Side-chain requirements of a minibinder against histidinol-phosphatase

A histidine on a helix of the target, histidinol-phosphatase, marks the binding site, where it meets both a strand and a loop of a 63-residue minibinder. All structures and outcomes here come from computation, not experiment.

Target sequence: MQLAIFDLDNTLIGGDSDHAWGEFLVQHEHVDGERYRSANDRFYQDYQRGELDIFAYLEFALEPLAQLSRGQLNNLHREFMQEVVSEIWLPRAEELISRHRRQGHHIMIITATNRFVVEPIAERLGVDSLLATEPEEVEGRFTGKVVGHPCYQGGKVVRLHQWLEQNPGFAGDEKWFYSDSINDLPLLQEVDHPVAVDPCPRLQAEAEKRGWPIISLRD

Starting binder: MTDEEVVDLALELAEDFGAVVKLPDGRRAVLDQSPDPDTFDLYVLSADPRDPAPIGFRRVRRR

That histidine, H161, lies near target V157 and V158, and the binder's sheet covers this patch. Binder loops extend to target I54 and F55 and to the region around L164 and A171, while two binder arginines pair with target E190 and D192.

(1) R28Y ranks far worse than the starting design. On the binder's second strand, R28 forms a salt bridge with target E190. The tyrosine instead lies against target V158 and hydrogen-bonds to H161, with the binder in a different pose, which suggests that the charge pair helps set its orientation.

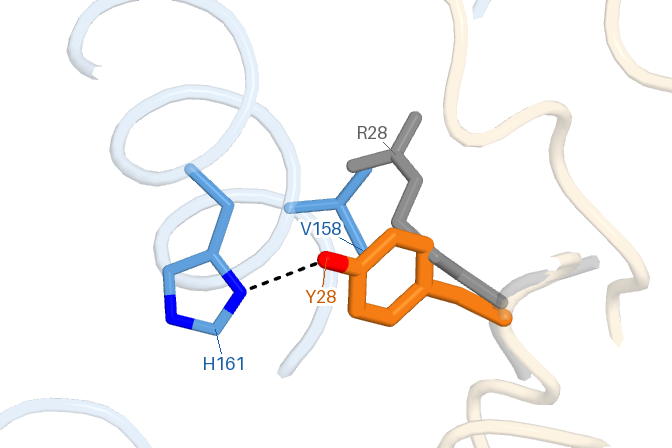
R28Y beside target V158 and H161, with the old binder overlaid on the new pose (old side chain gray, new orange, target residues blue). Throughout, dashed lines are the polar contacts of just the one model drawn; the discussion ignores those that don't recur across predictions.

(2) D32E/L45F/A53T is computed to be strongly unfavorable. In the starting binder, strand residue D32 hydrogen-bonds to target H149 and the G155 backbone, while strand residue L45 and the backbone of loop residue A53 engage H161. The mutant has no reliable binding geometry. All three side chains grow, so crowding is plausible, but no single mutation can be blamed.

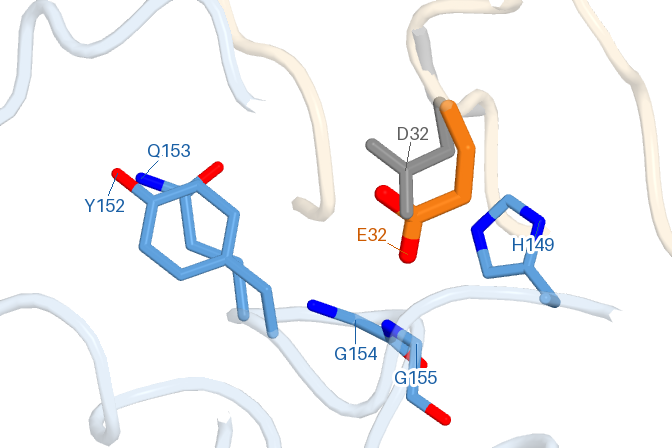
D32E, overlaid on the earlier pose, near target H149, G154 and G155.

(3) Y43F/L45T/R50Q also ranks far worse. Y43 and L45, on the binder's third strand, normally cover target H149, V158 and H161, and loop residue R50 bonds to the G172 backbone and pairs with D192. The mutations remove a hydroxyl, some nonpolar surface and a charge at once, and the binder can no longer be placed with confidence.

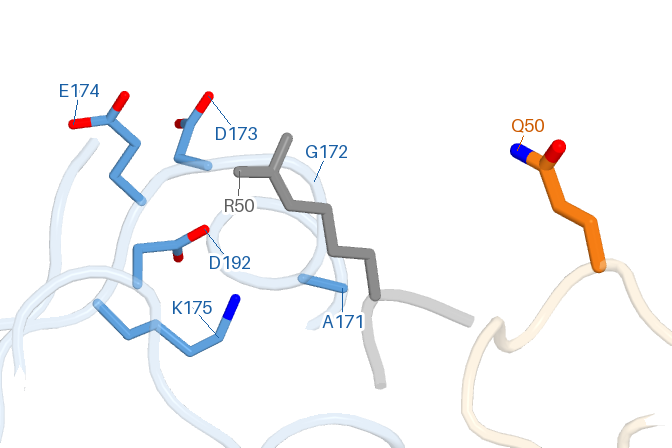
R50Q, overlaid on the earlier pose, near target A171, G172 and D192.

(4) For Q33F/P35G/R50S, the computed result is very unfavorable. Binder loop residue Q33 originally hydrogen-bonds to the backbone of target L52 and I54, and P35 rests on F55. Phenylalanine cannot supply those bonds, glycine may loosen the loop, and serine cannot form a salt bridge to D192. Any of these could explain the uncertain docking.

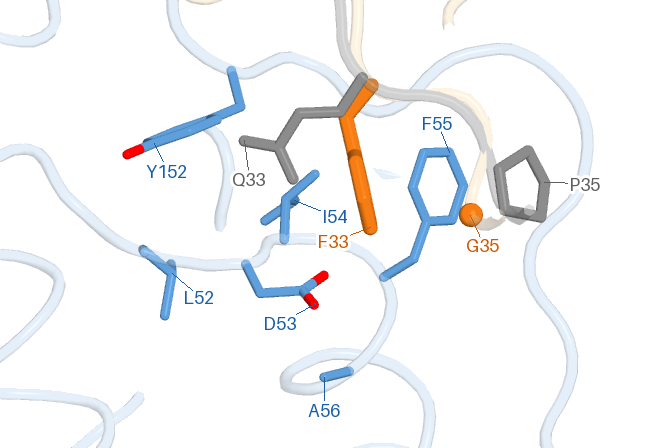
Q33F/P35G, overlaid on the earlier pose, near target L52, I54 and F55.

(5) G56T ranks better and is carried forward in the best design so far. Neither residue at this fourth-strand position makes lasting contact with the target, so contacts do not explain the gain. Threonine suits strands better than glycine does and may steady the sheet.

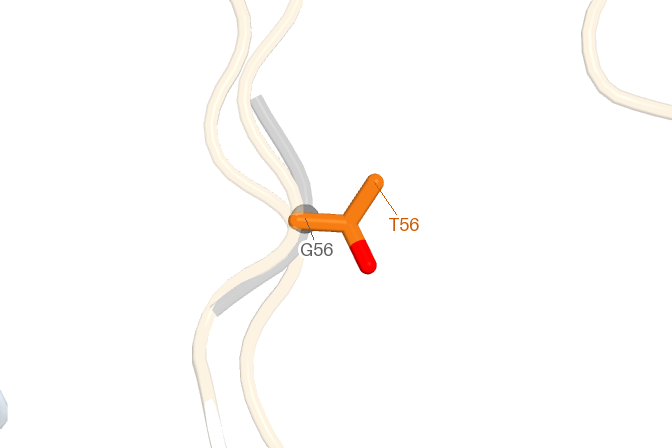
G56T, with no target residue close enough to draw.

(6) Added to the G56T design, L45Y ranks far worse. Leucine sits against target H161, whereas tyrosine leaves no dependable pose. This single mutation suggests that the space beside the target helix poorly accommodates a long aromatic side chain with a polar tip.

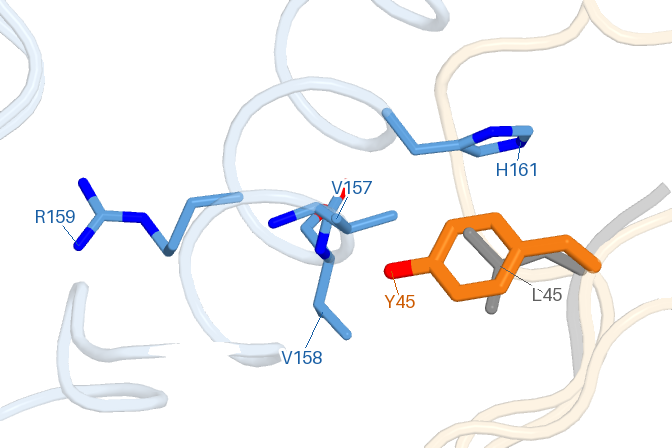
L45Y, overlaid on the earlier pose, near target V157, V158 and H161.

(7) S34Y/P49N/P54Y is computed to be highly unfavorable. The original loop residues only graze the target, S34 at F55, P49 at L164 and E190, and P54 at E165. Such light contacts hardly explain why the pose becomes uncertain, but losing two prolines and adding two large rings may reshape the loops.

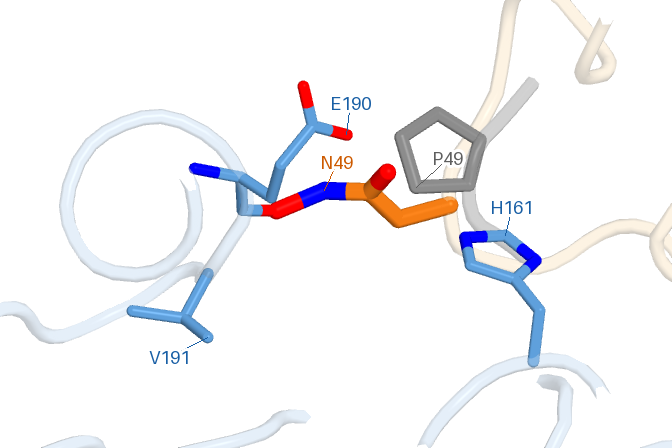
P49N near target H161, E190 and V191.

(8) Y43F alone leaves the ranking essentially unchanged and is not kept. The hydrogen bond to target H149 disappears, but the ring still covers H149 and V158, and binder P52 gains contact with H161. The hydroxyl appears dispensable, which points toward L45T, R50Q or the combination as the problem in mutant 3.

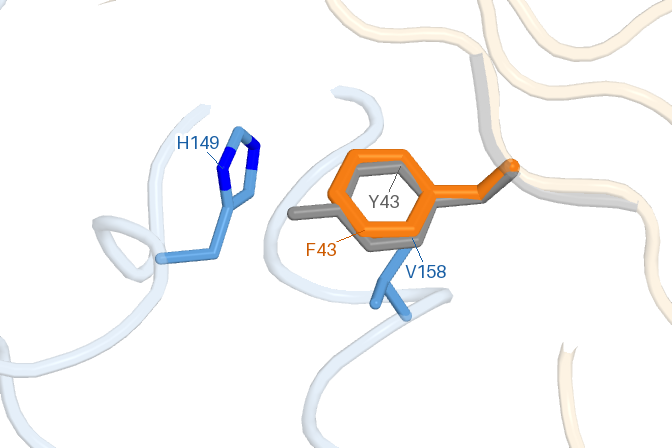
Y43F beside target H149 and V158.

(9) E12D is computed to be neutral and is not retained. Neither acid holds a contact with the target from this position in the binder's first helix, and the mutation preserves the charge.

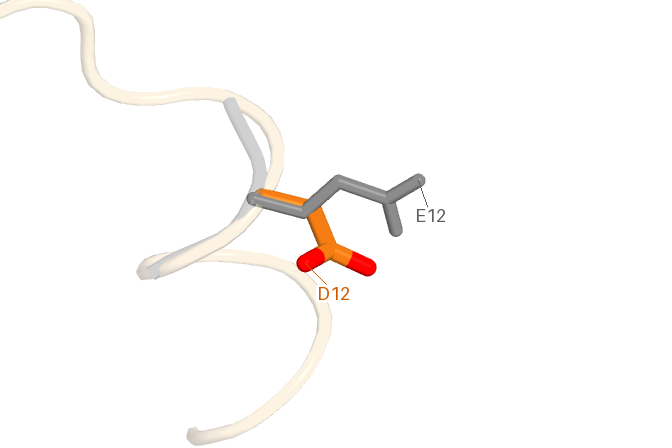
E12D, with no target residue within drawing range.

(10) V30Q ranks far worse than the best design so far. This second-strand valine fits against target G154 and V158, and glutamine keeps only the G154 contact. Binder G18 also loses its backbone hydrogen bond to G154, V20 its contact with V157, and D32 its packing against H149. A longer, polar side chain probably keeps the sheet from seating closely on the helix.

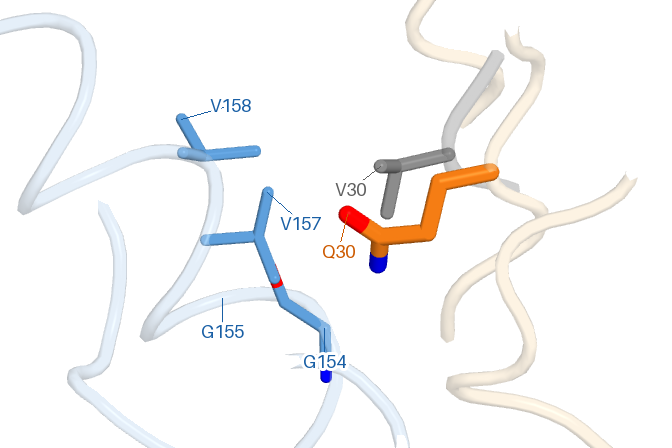
V30Q near target G154, G155, V157 and V158.

(11) A strongly unfavorable result is computed for R50S/P52R/I55F. In this binder loop, R50 pairs with target D192, P52 lies on L164 and A171, and I55 contacts H161 and Q162 while its backbone bonds to E165. The mutant finds no convincing pose, perhaps because it moves a positive charge from an acidic partner to a nonpolar patch and adds bulk beside the helix.

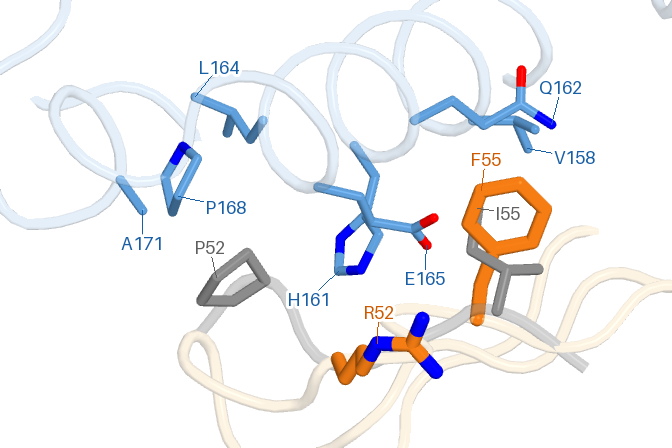
P52R/I55F, overlaid on the earlier pose, near target H161, Q162, L164 and A171.

(12) Y43I ranks about level with the best design so far, which stays in place. Isoleucine still covers target H149 and V158. Its lack of a hydrogen bond to H149, and the loss of binder D32's contacts with H149 and I55's bond to E165, may be offset as binder F57 reaches H149 and P52 reaches H161. Position 43 seems not to require a ring.

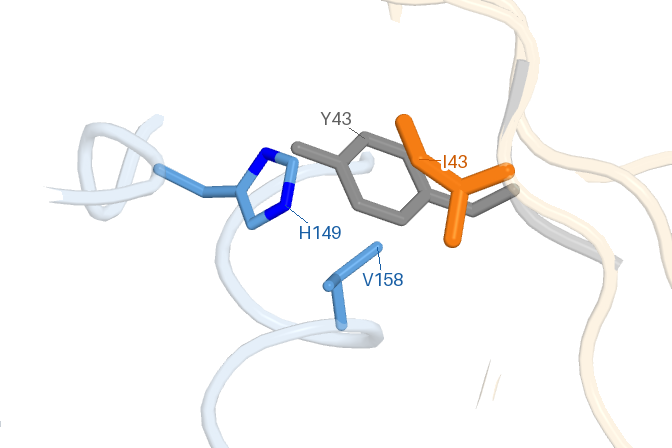
Y43I beside target H149 and V158.

(13) With P35M/P54V/I55N, the design ranks far worse. Methionine retains the contact with target F55 and valine reaches H161, but asparagine gives up all of I55's steady contacts. Binder V20 shifts from target V157 to P186, V30 leaves V158, and the backbone bond to H161 passes from A53 to P52. Losing the nonpolar side chain at 55 is a plausible cause, though it is not tested alone.

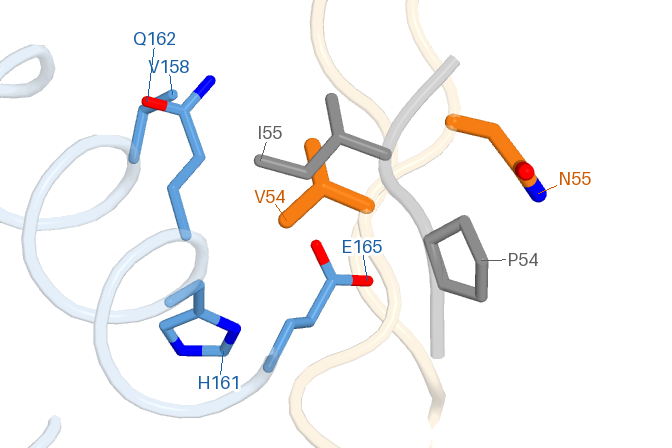
P54V/I55N near target V158, H161, Q162 and E165.

(14) P35L/P52A/I55V is computed to be unfavorable. Leucine still meets target F55, but alanine touches P168 in place of L164 and A171. Valine keeps H161 and Q162 without the backbone bond to E165. Binder A53 loses its bond to H161, and R28 and Q33 lose packing against E190 and I54. The smaller side chains at 52 and 55 may seat the loop less well.

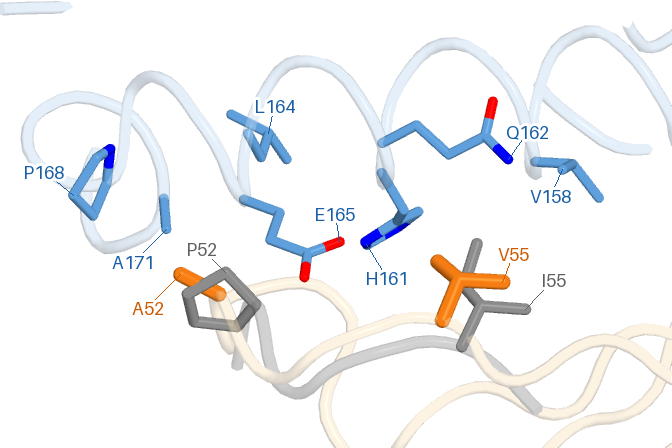
P52A/I55V near target H161, L164, E165, P168 and A171.

(15) G18Q/Y43F/R50E ranks worse. First-strand position 18 loses its backbone bond to target G154, and E50 stays near G172 without the hydrogen bond or the D192 salt bridge. Binder V20 replaces R28 in packing against E190. Since Y43F alone is neutral, the lost glycine and the charge reversal are the likelier causes.

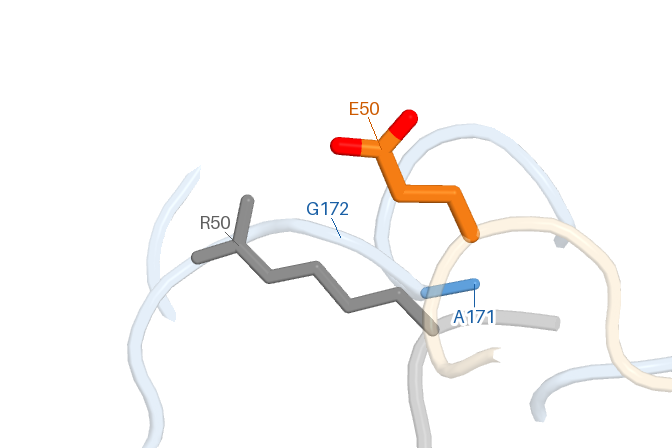
R50E near target A171 and G172, with the old binder overlaid on the new pose.

(16) F17Y makes no appreciable difference to the ranking and is left behind. Either ring at this loop position only brushes target Q153, so the added hydroxyl seems to have little to act on.

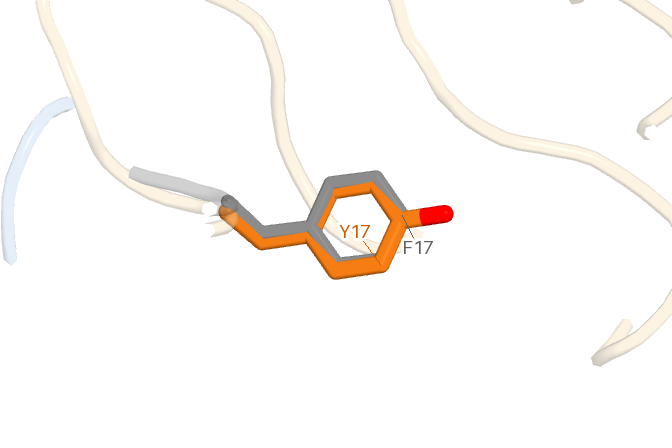
F17Y, with no target residue near enough to show.

(17) L9A/D16R/Y43F is computed to be favorable and becomes the best design so far. F43 keeps the packing against target H149 and V158 without the hydrogen bond, while helix positions 9 and 16 have no persistent target contact before or after. Because Y43F alone is neutral, the helix mutations or the combination presumably matter, but the contacts do not reveal how.

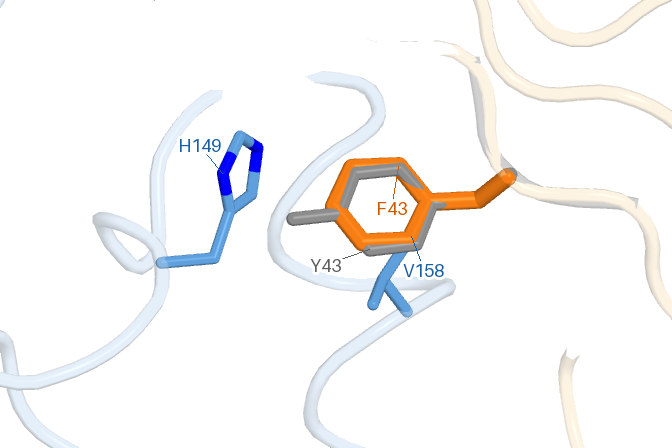
Y43F with target H149 and V158.

The best design overall carries L9A/D16R/Y43F/G56T. It ranks far better than the start, and its interface is predicted with confidence.

Final sequence: MTDEEVVDAALELAERFGAVVKLPDGRRAVLDQSPDPDTFDLFVLSADPRDPAPITFRRVRRR

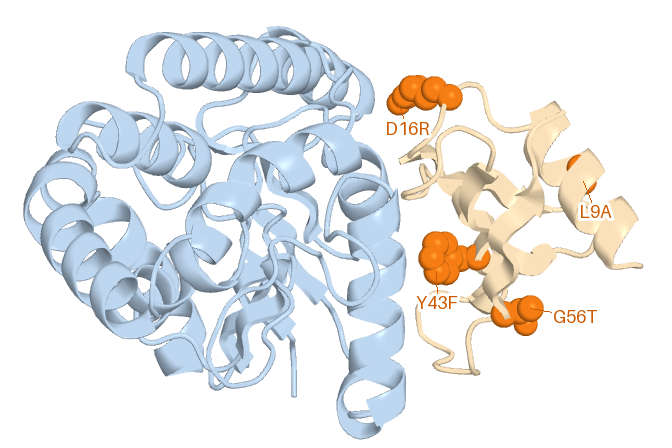
The final complex, with the target pale blue, the binder pale orange and the side chains of L9A/D16R/Y43F/G56T as orange spheres.

The predictions favor a closely fitting nonpolar sheet over target G154, V157, V158 and H161, built from binder G18, V20, V30 and L45. Position 43 accepts tyrosine, phenylalanine or isoleucine. Around this core, the preferred designs keep R28 and R50 opposite target E190 and D192, Q33 and P35 at I54 and F55, and P52 and I55 along the helix, although the evidence for these loop residues comes only from combined mutations.

The clearest substitutions to avoid are tyrosine at 28 or 45 and glutamine at 30, and changing several interface loop residues together is also computed to be unfavorable. The predicted gains come with preserving the contact surface while changing positions outside it, as with the strand-favoring threonine at 56.